Nanobody substitutions against a bacterial FHA domain-containing protein

Our target is a bacterial FHA domain-containing protein: MEIIAYVRSVNGVEIEVAAERWAHVVEAHDYMSGNLDMVLETVAEPDFVARGRRGELLAVRLFEKTNISRKHCVVVYREEEKRGFVITAFMTSRADKIRRRGIVWERKN

We start from this nanobody, with residues numbered sequentially along the chain: QVQLQESGGGLVQAGGSLRLSCKASGIILSKYQTTWYRQAPGKERELVALISPGGNTRTVDSVKGRFTISRDNVQNTVYLEMNNLKPEDTAVYYCNAAGPISRVEYWGQGTQVTVSS

Backbone model:
Amino acid sequence: MEIIAYVRSVNGVEIEVAAERWAHVVEAHDYMSGNLDMVLETVAEPDFVARGRRGELLAVRLFEKTNISRKHCVVVYREEEKRGFVITAFMTSRADKIRRRGIVWERKN
Amino acid sequence: QVQLQESGGGLVQAGGSLRLSCKASGIILSKYQTTWYRQAPGKERELVALISPGGNTRTVDSVKGRFTISRDNVQNTVYLEMNNLKPEDTAVYYCNAAGPISRVEYWGQGTQVTVSS
């Protein structure tokens, strides 16, 4: 398994991005092509992190300007004890729906 | 040459307070995820609190509400404010600076905190 990037989460856990997972992200969401840095920034410095239904985490960050428009980036990832991995990533205009899943971490002003 | 220098440890009575400092030279801490770890005798090193380059913080449940991490960018220093100290907080406390996107990592030498009952 080839790992193309690493990023530390808000919990200090090293999250891996596998080449295969990134290929899946771009295949499923073609506008994500060229946006790996956005994914890494979202995991490292989210606006909030929500929980998923199967133990995954959703890091969410607003980007005022993207290759599409003003969007939130959402990164779905899993933390295991000392490491984790990205499952998928996409952009959305409906971060409010993700917020309703339950917040486990949120940026403080 | 990169150095992280911890200070502020010592002996304190239970219920007391200490402020630890981690002063950096050779790097700018606001570009790193800075973490306080601690290691008690016979225990594995454990994460206590961290602060991101953007200033976002995380504190483990066992010290939540008692410990606060912060950063002074002018002094290039990260702090751990420790209040209501308990004997179980006794440990060597280590400062760690790690790149959030790279695997570059630096450690201080540690400072002893001893909480007597």

Every structure and outcome here is a computational prediction, and none has been tested by experiment.

Our first mutant, Arg103Ile in CDR3, is predicted to destabilize the complex severely. In the starting design, our template for now, the arginine lies against target Tyr6 and forms a salt bridge with Glu14. Isoleucine is shorter and uncharged, and with it the nanobody can no longer be placed reliably, so the charge pairing probably matters.

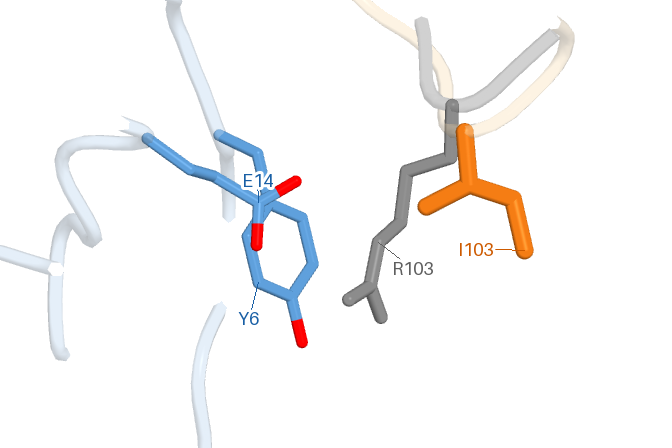
Arg103Ile is overlaid on the template's pose, with the old side chain gray, the new one orange, and target Tyr6 and Glu14 blue. In every panel, a dashed line is a polar contact in that particular model; the text counts only contacts that most of the models share.

Ser52Ala, in CDR2, is predicted to be strongly affinity-lowering. The serine hydrogen-bonds to target Glu45, and with alanine no dependable binding mode emerges. Since only a hydroxyl is removed, that bond looks important.

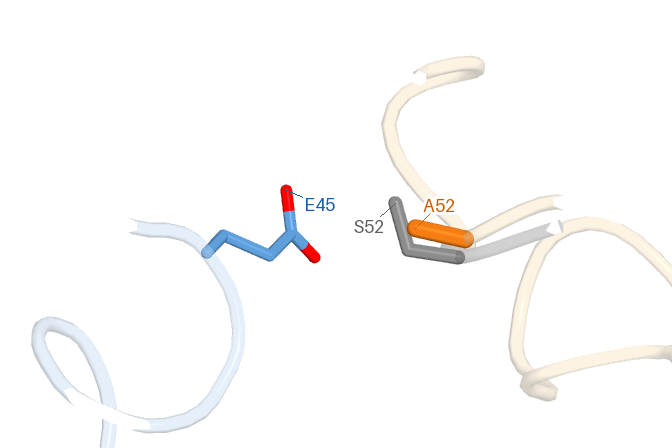
Ser52Ala is shown beside target Glu45.

For Gln33Tyr, in CDR1, the computed verdict is sharply reduced affinity. Glutamine rests on target Arg8 and hydrogen-bonds to the backbone of Ser9. The mutant's placement is uncertain, perhaps because a rigid, bulky ring cannot reproduce that close polar fit.

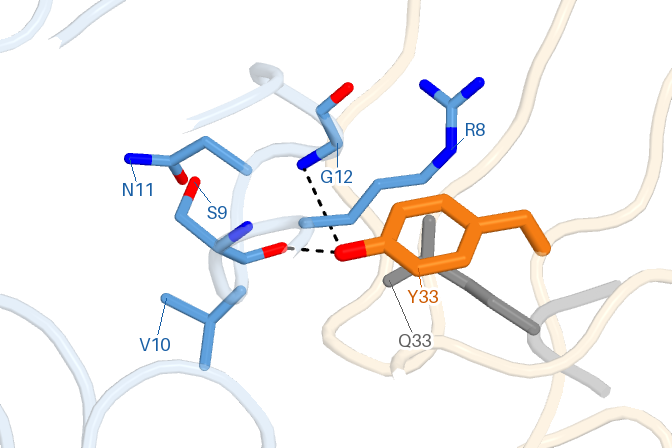
Gln33Tyr is shown with target residues Arg8 through Gly12.

If we make Arg58Ile, in CDR2, binding is expected to be far poorer. Arginine both touches and hydrogen-bonds to target Asn11, in a loop. Isoleucine has no polar group to offer it, which may be why no convincing complex appears.

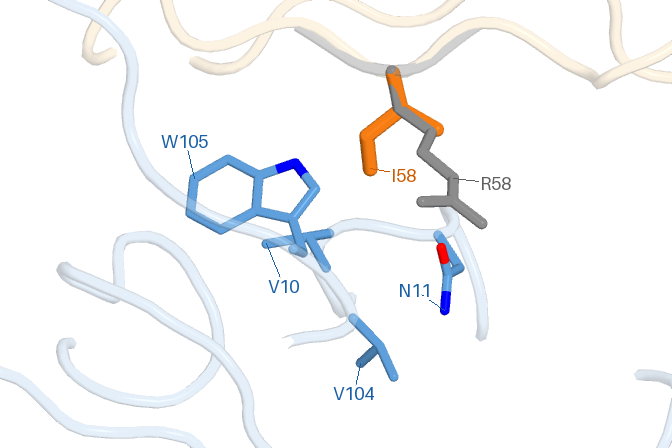
Arg58Ile is overlaid on the template's pose near target Val10, Asn11 and Trp105.

Predicted binding under Pro100Val, in CDR3, is improved. Valine keeps proline's backbone-to-backbone hydrogen bond with target Arg8, and the gains come nearby. Binder Gly99 now bonds to target Arg8 through its own backbone, binder Ile101 meets target Val7, and binder Arg103 adds a salt bridge to target Glu16. Removing the proline ring plausibly lets the loop settle along the target's strand. This mutant becomes the template.

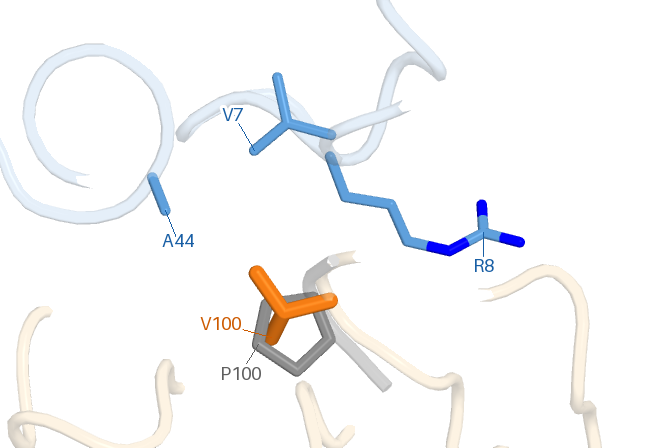
Pro100Val is shown with target Val7, Arg8 and Ala44.

The short version for Gly54Pro, in CDR2, is worse predicted binding. Glycine's backbone hydrogen-bonds to target Glu45, whereas proline, with no amide hydrogen to donate, merely leans on it. The backbone bond from binder Thr57 to target Trp105 also goes, as does the bridge from binder Arg103 to target Glu16, suggesting a wider shift.

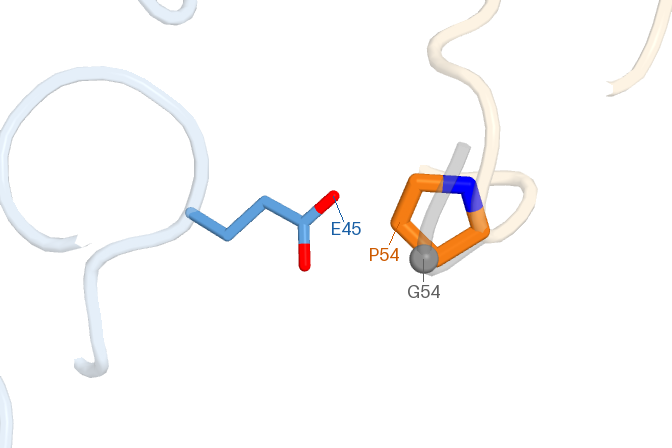
Gly54Pro is shown beside target Glu45.

Asn56Phe, also in CDR2, greatly destabilizes the modelled complex. Asparagine hydrogen-bonds to target Glu45 while lying against Trp105 and Arg107. Phenylalanine could in principle stack there, but the mutant has no trustworthy placement. The missing amide, the added bulk or both may be responsible.

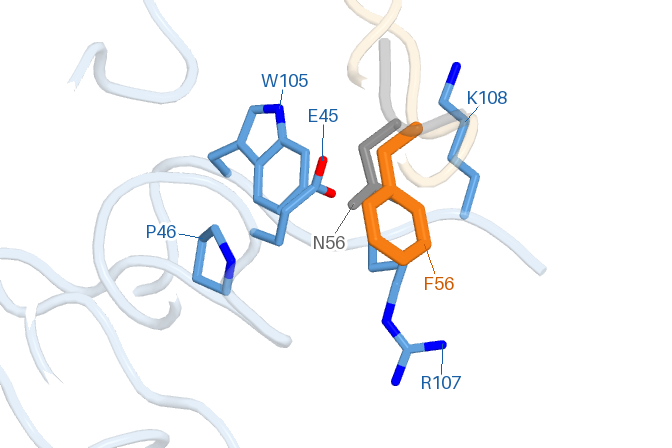
Asn56Phe is shown among target Glu45, Pro46, Trp105 and Arg107.

Ile101Tyr, in CDR3, is predicted to be affinity-enhancing. In the current template, isoleucine packs only against target Val7. Tyrosine keeps that strand contact and reaches Leu40 and Ala44 on the target's helix, so it seems to cover this hydrophobic patch more fully. We carry it forward alongside Val100.

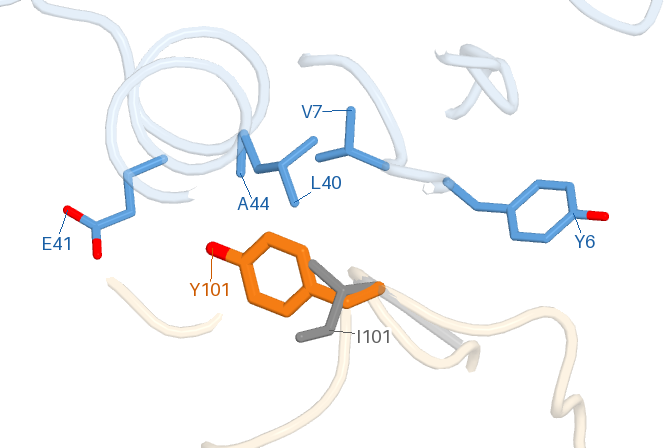
Ile101Tyr is shown with target Val7, Leu40 and Ala44.

For Gln33His, the prediction is much lower affinity. Histidine preserves glutamine's contacts with target Arg8 and Ser9 and adds Val10, while binder Asn56 gains a bond to the backbone of target Glu106. But binder Leu50 leaves target Asn11, and binder Ser52 and Gly54 lose their bonds to target Glu45. The ring apparently fits at the expense of CDR2.

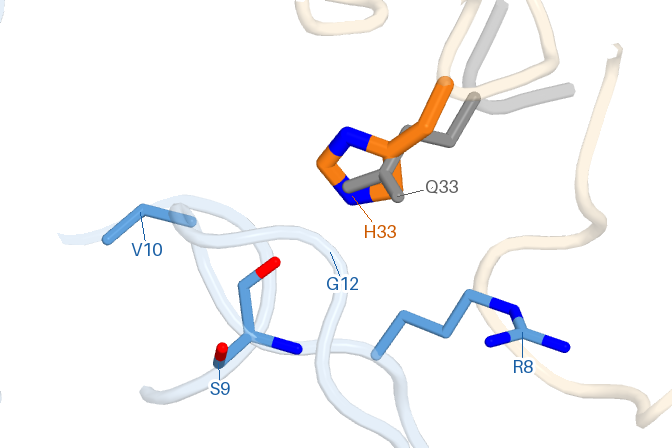
Gln33His is shown with target Arg8, Ser9, Val10 and Gly12.

If we make Arg58Asn, binding is expected to be better. Asparagine gives up arginine's packing against target Asn11 but still hydrogen-bonds to it. It also bonds to the backbone of target Val10 and rests against Trp105. A short amide seems to match this loop better than a long, charged side chain, and the substitution joins the template.

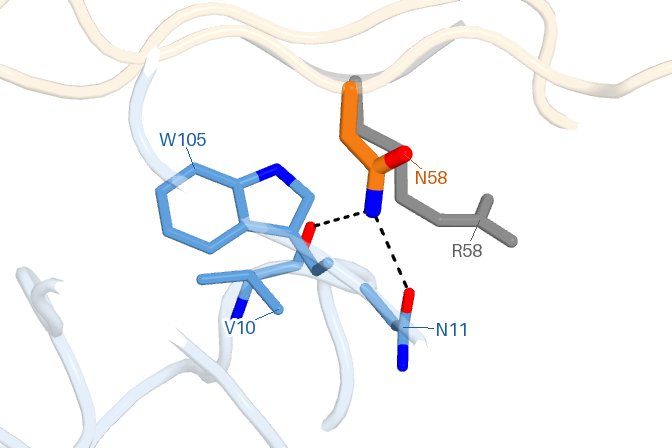
Arg58Asn is shown with target Val10, Asn11 and Trp105.

Modelled binding under Asn58Ala is badly impaired. The hydrogen bonds to target Val10 and Asn11 disappear, and alanine only grazes Val10 and Trp105. Taken with the isoleucine mutant, this suggests that shortening the arginine is not enough, and that the position needs well-placed polar atoms.

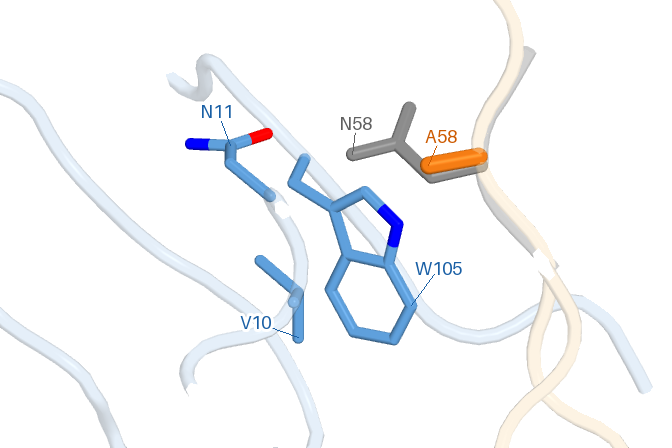
Asn58Ala is shown with target Val10, Asn11 and Trp105.

In short, Ser102Gly, in CDR3, gives worse predicted binding. Serine hardly contacts target Arg8, and glycine hardly contacts target Glu14, yet neighbouring binder Arg103 loses its salt bridge to target Glu16. A more flexible backbone may hold that arginine less well.

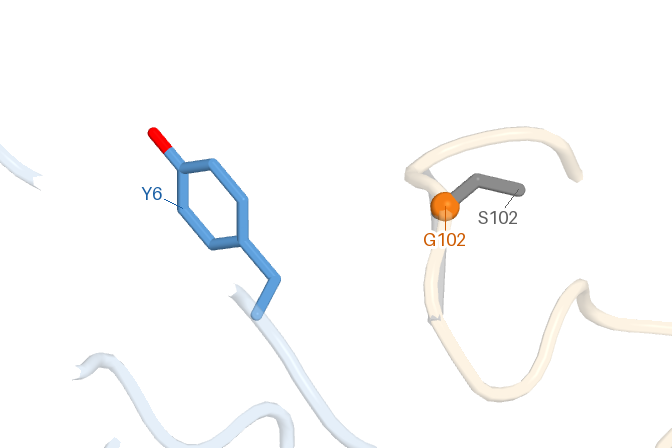
Ser102Gly is shown near target Tyr6.

Pro53Phe, in CDR2, is predicted to destabilize the complex greatly. Proline only brushes target Glu45, while phenylalanine presses against it. The contacts alone do not explain so large a drop, though a big nonpolar ring may be a poor neighbour for a carboxylate.

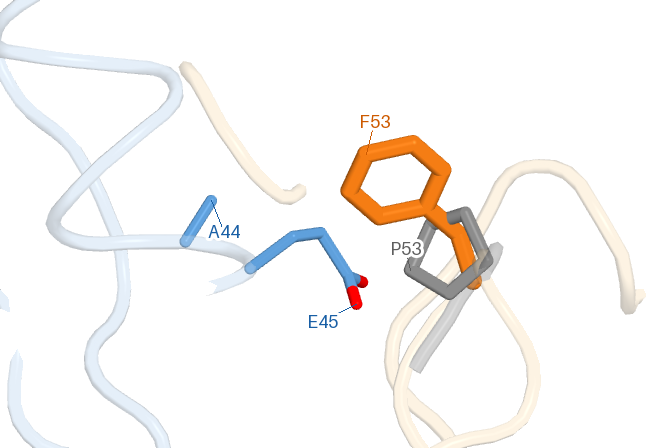
Pro53Phe is shown beside target Ala44 and Glu45.

Asn56Glu is computed to be affinity-lowering. Glutamate still lies against target Trp105 and Arg107 and finds the backbone of Lys108, but it loses the hydrogen bonds that the template's asparagine makes to target Glu45 and Arg107. Binder Ser52 and Gly54 also let go of Glu45, as we might expect if the two negative charges repel.

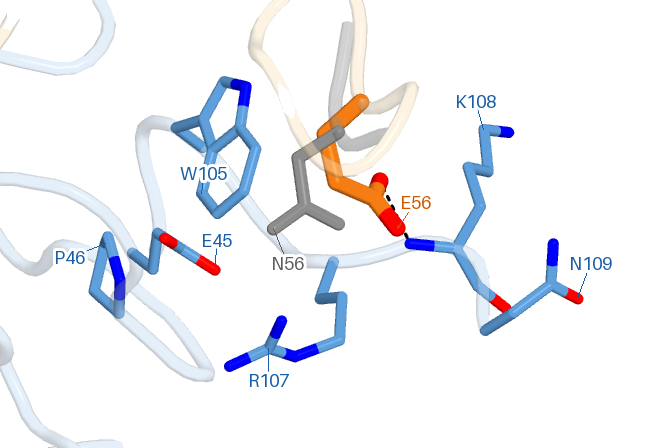
Asn56Glu is shown among target Glu45, Trp105, Arg107 and Lys108.

For Tyr101Asn, the computed verdict is greatly reduced affinity. Asparagine keeps contact with target Leu40 and hydrogen-bonds to the backbone of Tyr6, but gives up Val7 and Ala44. A new polar bond appears to be poor compensation for uncovering a hydrophobic patch.

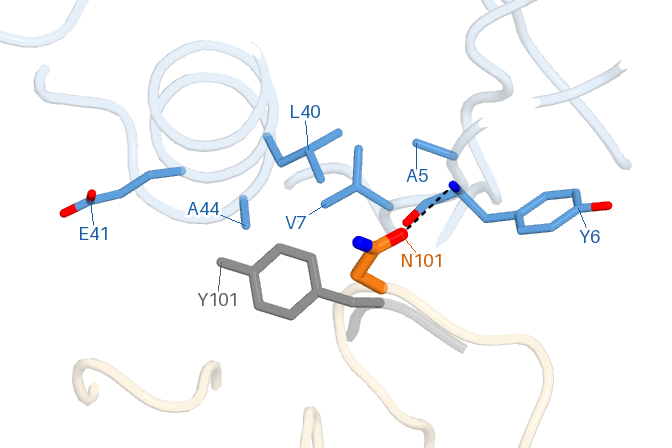
Tyr101Asn is shown with target Tyr6, Val7, Leu40 and Ala44.

If we make Gly54Phe, binding is expected to be far poorer. The ring settles against target Ala44 and Glu45, but the backbone bond to Glu45 is lost. As with proline here, packing does not seem to replace that bond, which may depend on a backbone shape that comes easily to glycine.

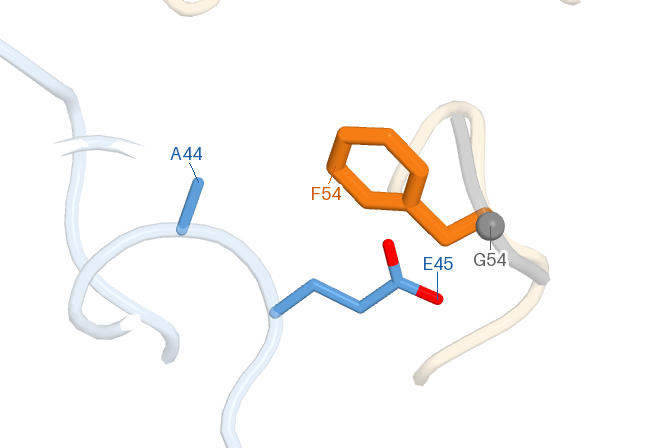
Gly54Phe is shown beside target Ala44 and Glu45.

Predicted binding under Tyr101Ala is impaired. Where tyrosine spans target Val7, Leu40 and Ala44, alanine just skims Tyr6 and Val7, and binder Glu105 loses a salt bridge to target Arg8. The drop is smaller than with asparagine, perhaps because this patch tolerates a small nonpolar group better than a polar one.

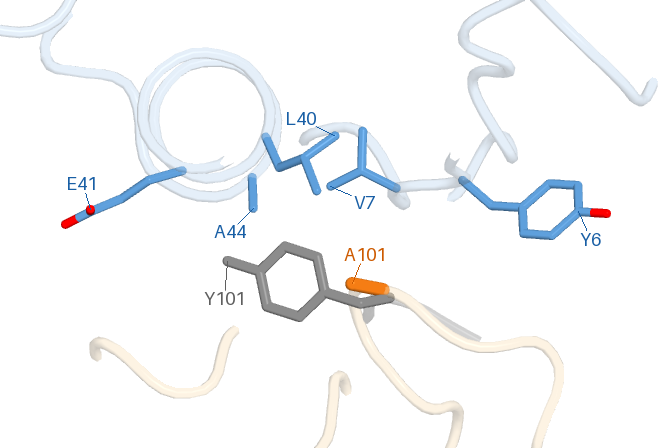
Tyr101Ala is shown with target Tyr6, Val7, Leu40 and Ala44.

The short version for Pro53Ala is essentially no change in predicted binding. In place of proline's glancing contact, alanine's backbone hydrogen-bonds to target Glu45, and binder Leu50 picks up target Val10. These additions bring no clear benefit, for reasons the contacts do not reveal, and the template keeps its proline.

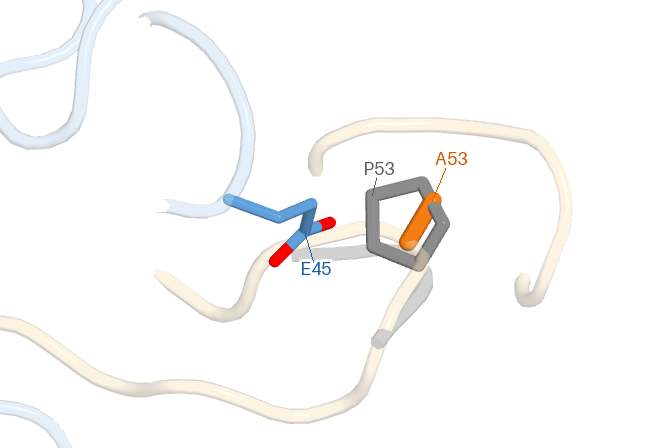
Pro53Ala is shown beside target Glu45.

The best design therefore carries Pro100Val, Ile101Tyr and Arg58Asn. Its interface is confidently modelled, and it is predicted to bind far better than the starting nanobody.

Here is its sequence: QVQLQESGGGLVQAGGSLRLSCKASGIILSKYQTTWYRQAPGKERELVALISPGGNTNTVDSVKGRFTISRDNVQNTVYLEMNNLKPEDTAVYYCNAAGVYSRVEYWGQGTQVTVSS

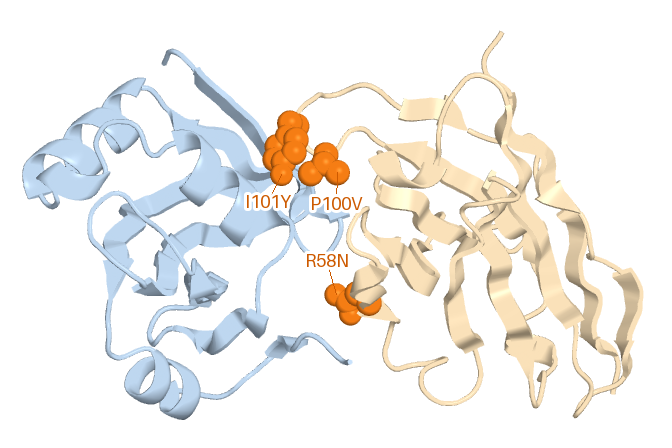
The final complex is shown with the target pale blue, the binder pale orange, and binder side chains Asn58, Val100 and Tyr101 as orange spheres.

So what does this target want from a binder? In CDR3, the predictions favor valine over proline at 100, where the backbone pairs with target Arg8, and a large aromatic at 101 to cover target Val7, Leu40 and Ala44. They also favor arginine at 103, facing target Glu14 and Glu16.

Elsewhere, they favor precise hydrogen bonding. The binder's Ser52 hydroxyl, Gly54 backbone and Asn56 amide surround target Glu45, a short amide at binder position 58 meets target Val10 and Asn11, and binder Gln33 reaches the backbone of target Ser9. Binder position 53 accepts proline or alanine.

On the binder, the predictions argue against aromatic rings at 33, 53, 54 and 56, proline at 54, negative charge at 56, small or short polar side chains at 101, glycine at 102, and nonpolar replacements at 52, 58 and 103. Above all, they favor new contacts that leave the existing hydrogen bonds and hydrophobic cover intact.